The target was the ribosomal silencing factor RsfS from Spirochaetota.

Target sequence: MILTGGIVKTEIHEQARGCAKALSDGKGLEISIIDLTELGSWTDFFVVAGATSITHMRGLLRNLEEHAHLQGIAALRRPQLQEDDEWCLVDYGDFVVHIMSQGARQFYDLESLWHEGQIERLAE

Starting nanobody, numbered sequentially along the chain: QVKLQQSGGGLVQPGGSLRLSCAASESFGLFDIMGWYRQAPGNQRELVATINVQGYTAYADSVKGRFTISRDNAKNTVYLQMNNLEPGDTAVYYCNLTKIIRMGGLEDYWGQGTQVTVSS

A model of the two together, with the target as the first chain:
């Protein structure tokens, strides 16, 4: 079903917030939601979280996947996470989750690139 | 495969200016991150500046106010204007294109590198 207007955006935004909460529950660092809806492209939000280690990234991914499963939200492709990965990207279609090492997060600086005034940060 | 062709660079005295260019073989996408990175001998490659197709930018603290990144989307080209150069800016400068694509894709491309030397 395709909805138009603010109802669709609101539901997608709440799905992104739910995933952000799941990352927060796993102790994800500096969690942000970047609102991309004004771009009018293939995705509406980026959810960004930092991780302290590859083990932490795996834990965050597991928490995220468990939450998404309970909410009926399917990733478009099952992510693969290798031992030396610094950036795990999970594409849910209407929003994309980025789990990043602190080094990768500083290196790419996604929040600065997609408009500072459109960023929601989760309280710790 | 995207190809990145760099030009510019060279030797300049302290306080001088240089402009680097990087031409991509494909059009930039909405979620592409274009950027310039540098690596001095014995150091790790470090971020200098990034830009997206909308024109939003990010800069390393060490270059803010002196360097300006820009792009020409019609020419698939990214530029780095470097002013008031200092010896600490001496490095090989690399152009980078990171593409965030559907289905969880992440692609990363690098230019060949351009030497910038700031010396009296």
């Amino acid at each position: 079903m395709i909805l138009t207007g603010g109802i669709v955006k609101t539901e997608i935004h709440e799905q992104a917030r739910g995933c952000a909460k799941a990352l927060s529950d796993g102790k994800g660092l500096e969690i942000s939601i970047i609102d991309l809806t004004e771009l009018g492209s293939w995705t509406d939000f980026f959810v960004v979280a930092g991780a302290t280690s590859i083990t932490h990234m795996r834990g965050l991914l597991r928490n995220l996947e468990e939450h998404a499963h309970l909410q009926g939200i399917a990733a478009l492709r099952r992510p693969q996470l290798q031992e030396d990965d610094e950036w795990c990207l999970v594409d849910y279609g209407d929003f994309v989750v980025h789990i990043m090492s602190q080094g990768a997060r500083q290196f790419y600086d996604l929040e600065s690139l997609w408009h500072e005034g459109q960023i929601e940060r989760l309280a710790e | 495969q995207v190809k990145l062709q760099q030009s510019g660079g060279g030797l300049v005295q302290p306080g001088g200016s240089l402009r680097l260019s990087c031409a991509a073989s494909e059009s930039f996408g909405l979620f592409d991150i274009m950027g310039w990175y540098r690596q001095a001998p014995g150091n790790q490659r470090e971020l200098v500046a990034t830009i997206n197709v909308q024109g939003y930018t990010a800069y390393a603290d060490s270059v803010k106010g002196r360097f300006t990144i820009s792009r020409d989307n019609a020419k698939n080209t990214v530029y780095l204007q470097m002013n008031n150069l200092e010896p600490g800016d001496t490095a090989v400068y690399y152009c980078n294109l990171t593409k965030i694509i559907r289905m969880g894709g992440l692609e990363d491309y690098w230019g060949q590198g351009t030497q910038v030397t700031v010396s009296s």

Every structure and every effect on binding described here came from computation, not from experiment.

The first trial made the substitutions N52→D, T57→A, G105→N and D108→N, and the predicted call was weaker binding than the parent, the best design so far. In CDR2, N52 had hydrogen bonded to the backbone of target L113. Aspartate stayed against that leucine but lost the bond, plausibly because it lacks asparagine's donor group. Binder positions 57 and 108 gave up faint contacts, and I33 lost its hold on target L113 and W114. New hydrogen bonds from N105, Y37 and T50 to target R77, Y108 and the F107 backbone, respectively, did not compensate.

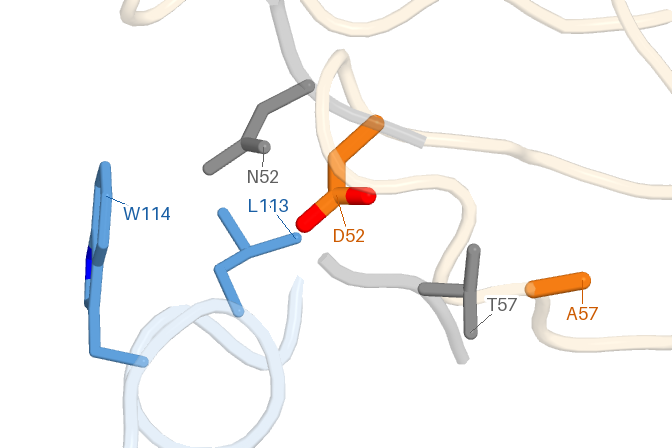
N52→D and T57→A near target L113 and W114, with old side chains in gray, new ones in orange and target residues in blue. Throughout, dashed lines are the polar contacts of just the one model drawn; a bond that most other predictions lack is treated as absent in the text.

For F31→Y, D32→V, T50→F and G104→W in trial 2, predicted binding was far lower. The variant could not be placed reliably on the target, so only the old contacts offered clues. F31, in CDR1, had nestled among target L36, L39, S41, W42, T43, F46 and W114, a largely nonpolar patch that might not welcome a hydroxyl. The other three positions had only grazed the target, and large rings at 50 and 104 may have lacked room.

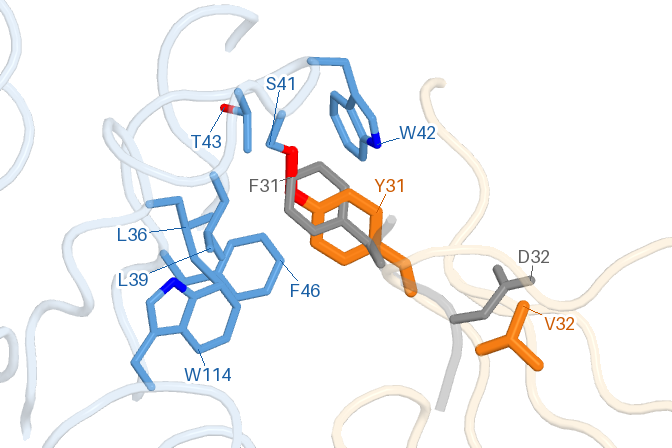
F31→Y and D32→V with target L36, L39, S41, W42, T43, F46 and W114.

Adding F31→L, I33→F, R102→H and M103→G in trial 3 was expected to make binding tighter. L31 covered less ground than the phenylalanine, keeping target S41, W42 and F46. F33 covered more, extending from target L113 and W114 to Y108 and L110, and an aromatic ring seemed well suited to that hydrophobic, helical surface. In CDR3, H102 lay against target W42 as the arginine had. G103 gave up contact with target L76 but kept the hydrogen bond to D91, which needed only the binder's backbone. No single substitution could be credited, and all four passed into the new parent.

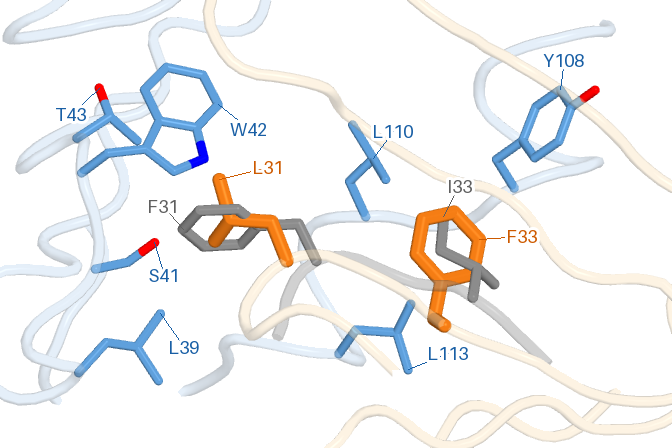
F31→L and I33→F with target S41, W42, Y108, L110 and L113.

Per the model, Y56→G in trial 4 probably boosted affinity. The CDR2 tyrosine had rested against target L113 and H115, whereas glycine merely brushed L113. Farther away, binder L106 picked up target L89. The contacts did not readily explain the gain, though glycine may have relieved crowding or let the loop adopt a more comfortable backbone shape. The substitution was carried forward.

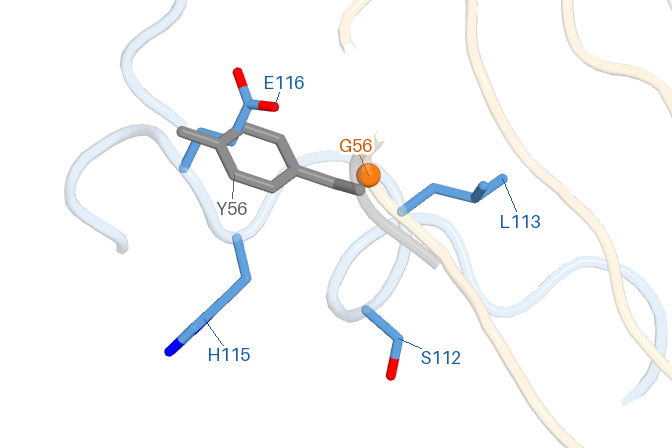
Y56→G beside target S112, L113, H115 and E116.

With the binder carrying I101→P in trial 5, its affinity was predicted to fall. Both side chains only skimmed target W42 and D91, so the contacts showed no cause. Proline restricts the backbone and removes an amide hydrogen, which may have been awkward between I100 and H102, two CDR3 residues that did engage the target. The parent kept its isoleucine.

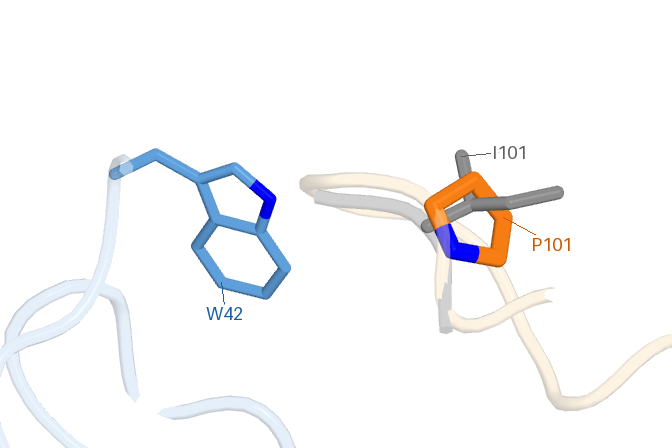
I101→P next to target W42.

The trial 6 variant, with A58→R, T98→S and I100→Y, was classed by the prediction as strongly affinity-lowering. No dependable bound structure emerged. In the parent, the small A58 sat against target D109 and L113, T98 touched target W87, and I100 lay among target W42, F46, W87 and L89. Arginine could have been too long, serine lacked a possibly useful methyl group, and tyrosine brought bulk and a hydroxyl into a greasy site. Any of these might have been responsible.

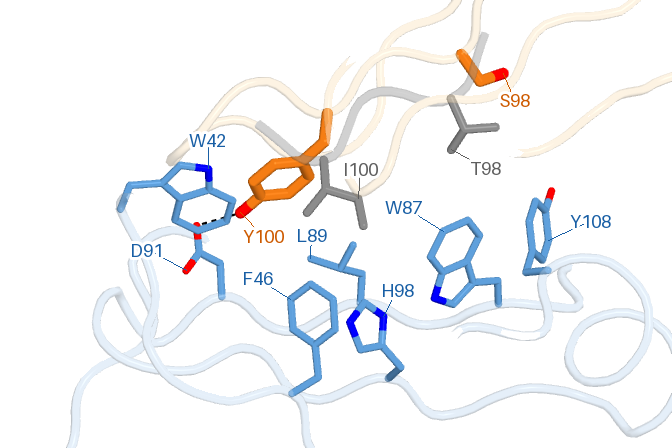
I100→Y and T98→S with target W42, F46, W87, L89 and Y108.

Trial 7 combined G55→S, I100→W, G103→D and G105→R, and the computed verdict was binding far weaker than the parent's. W100 reached target V96 and H98 but lost W87, as did binder T98, and binder Q54 lost a hydrogen bond to target W114. D103 no longer made the backbone bond to target D91 and put a negative charge near that aspartate. R105 likewise brought a positive charge close to target R77. Repulsion and a poorer fit at W87 were both plausible causes, while position 55 stayed clear of the target.

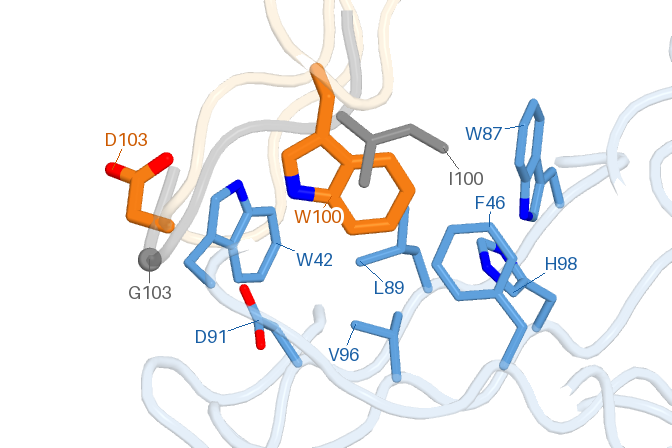
I100→W and G103→D with target W42, F46, W87, D91, V96 and H98.

For G55→Y, G56→L, I100→G and G104→R in trial 8, modelled binding was much lower. The variant found no convincing way to sit on the target. Glycine at 100 removed the side chain that had occupied the aromatic patch around target W42, F46 and W87. G104 had hydrogen bonded through its backbone to target R77, so arginine there risked both crowding and repulsion. The CDR2 substitutions also put bulk in place of two glycines, including the one favored in trial 4.

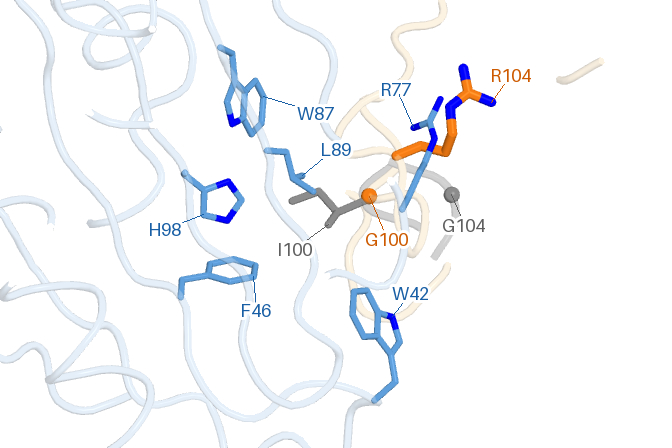
I100→G and G104→R, laid onto the parent's pose, with target W42, F46, R77, W87 and L89.

Introducing L30→T, Q54→V, I101→L and H102→W in trial 9 was expected to make binding far weaker. T30 traded a close contact with target S41 for a hydrogen bond, L101 remained peripheral, and W102 added target L76 to its contact with W42. V54 still touched target L39 but could not reproduce the glutamine's hydrogen bond to W114, and binder I100 slipped away from target L89. Those losses may have contributed, though they seemed modest for so large a drop.

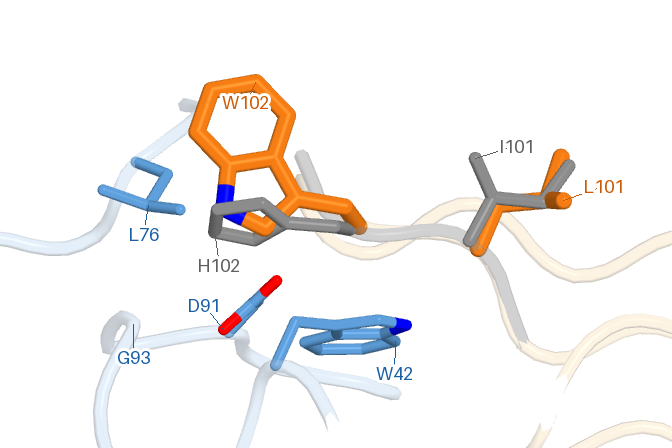
H102→W and I101→L with target W42, L76, D91 and G93.

According to the model, G105→Y, L106→R and D108→N in trial 10 probably raised affinity. Y105 settled against target R77, which glycine had hardly reached, and an aromatic ring is a natural partner for arginine's flat, charged tip. R106 let go of target L89 but stayed alongside W87 and added a hydrogen bond to its backbone. Binder N108 preserved the aspartate's hydrogen bond to target Y108, while H102 and the G104 backbone both gained bonds to target D91. The richer polar network around CDR3 offered a likely explanation, and the three substitutions entered the parent together.

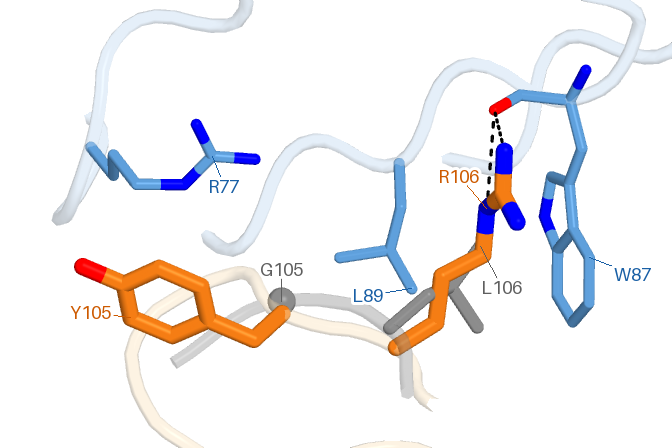
L106→R and G105→Y with target R77, W87 and L89.

With I51→W, H102→L and G104→Y on the binder in trial 11, affinity was forecast to fall steeply. The bound arrangement was too uncertain to read. Leucine could not have made the histidine's hydrogen bond to target D91, and tyrosine replaced a glycine whose backbone bonded to both R77 and D91 of the target. I51 had scarcely met target L113, so tryptophan there may instead have disturbed the nanobody itself. Every bulky replacement of G104 had now fared badly, although always alongside other changes.

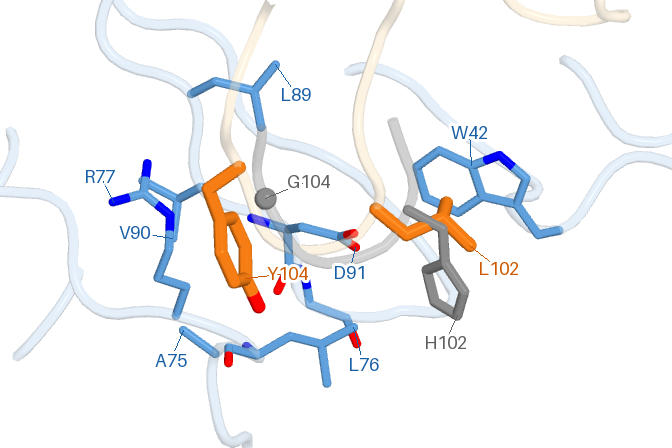
G104→Y and H102→L, laid onto the parent's pose, with target W42, L76, R77, L89 and D91.

The trial 12 variant, T57→L, was rated as roughly affinity-preserving in the prediction. Threonine and leucine both made only glancing contact with target S112 and L113. This CDR2 position apparently lay too near the rim for extra hydrophobic surface to help, and the parent stayed as it was.

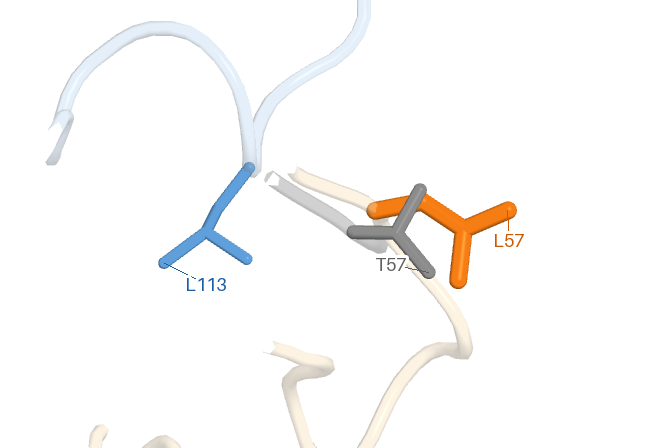
T57→L near target L113.

Trial 13 tested L31→S, and the computed call was binding essentially unchanged from the parent. Leucine had leaned on target W42 and F46. Serine lost F46 but kept W42 and hydrogen bonded to both S41 and W42, while binder I100 lost its own contact with W42. The polar gains seemed to balance the nonpolar losses, suggesting that position 31 did not need a large hydrophobic side chain. L31 was retained.

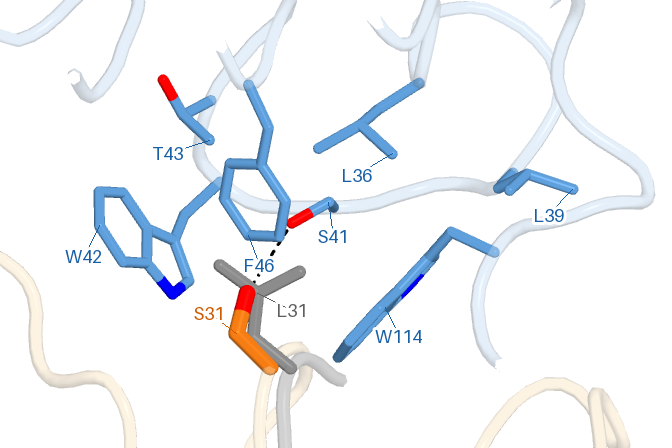
L31→S with target S41, W42, F46 and neighboring residues.

For H102→R in trial 14, predicted binding was about steady. Arginine remained against target W42, reached L76, and exchanged the histidine's hydrogen bond to D91 for one to the W42 backbone. The binder's own backbone gained a bond from G103 to target R77 and lost one from G104 to D91. The loop appeared to have two comparable ways of gripping this surface, and the parent kept H102.

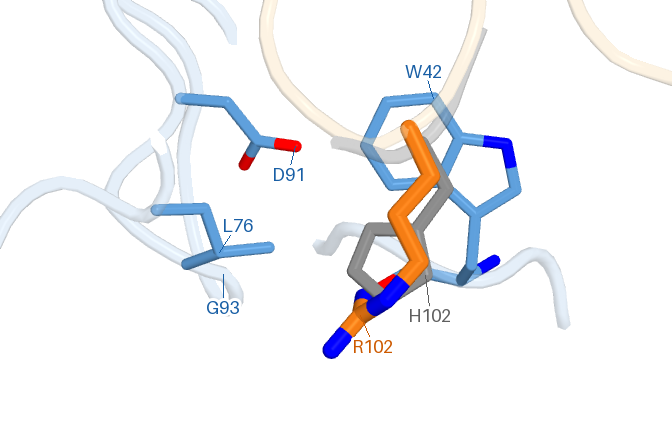
H102→R with target W42, L76, D91 and G93.

Adding F33→V, H102→R and R106→P in trial 15 was expected to make binding weaker. Valine reached only target L113, abandoning Y108, L110 and W114. P106 touched target W87 and L89 but could not hydrogen bond to the W87 backbone. R102 met target W42 and L76, this time with no hydrogen bond, and the bonds from binder Q54 to W114 and from G104 to D91 also disappeared. Since H102→R alone had been about neutral, the smaller side chain at 33 and the proline at 106 were the likelier causes.

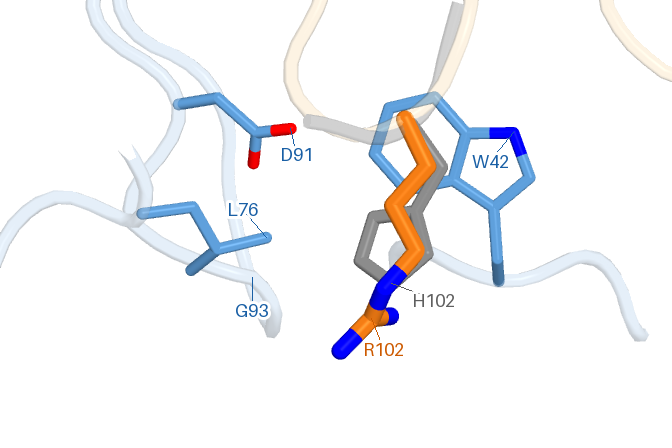
H102→R with target W42, L76, D91 and G93, as part of the trial 15 variant.

The best design overall came from trial 10 and was predicted to bind far better than the starting nanobody. It carried F31→L, I33→F, Y56→G, R102→H, M103→G, G105→Y, L106→R and D108→N.

Final sequence: QVKLQQSGGGLVQPGGSLRLSCAASESFGLLDFMGWYRQAPGNQRELVATINVQGGTAYADSVKGRFTISRDNAKNTVYLQMNNLEPGDTAVYYCNLTKIIHGGYRENYWGQGTQVTVSS

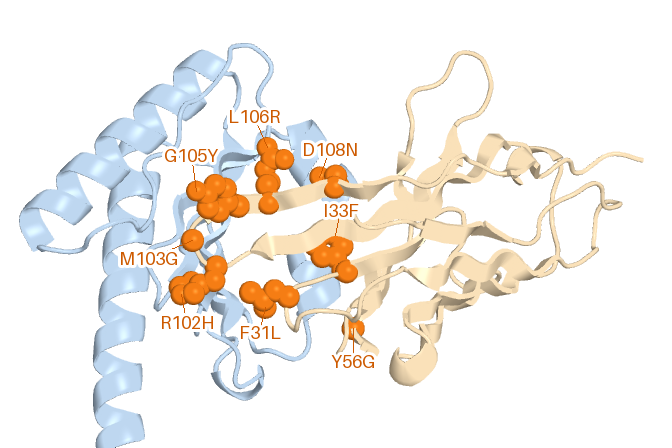
The final complex, with the target in pale blue, the binder in pale orange and the side chains that differed from the start as orange spheres.

Taken together, the predictions favored a binder that covered two hydrophobic patches and secured their edges with hydrogen bonds. On the target's helical patch of Y108, L110, L113 and W114, they favored an aromatic ring at binder position 33, supported by amides at 52 and 54 and a small A58, with framework Y37 and W110 against target F107. On the patch of target W42, F46 and W87, they favored a medium, branched side chain such as I100, flanked by T98. The rest of CDR3 did best with histidine or arginine at 102 against target W42, glycines at 103 and 104 offering their backbones to target D91 and R77, Y105 against R77, R106 along W87, and N108 bonded to target Y108.

Binder position 31 accepted leucine or serine, and 57 accepted threonine or leucine. The clearest single-substitution results favored glycine over tyrosine at 56 and argued against proline at 101. More tentatively, because the evidence came from combined changes, the predictions favored avoiding large rings or glycine at 100, bulk at 104, a small side chain at 33, and like charges beside target R77 or D91.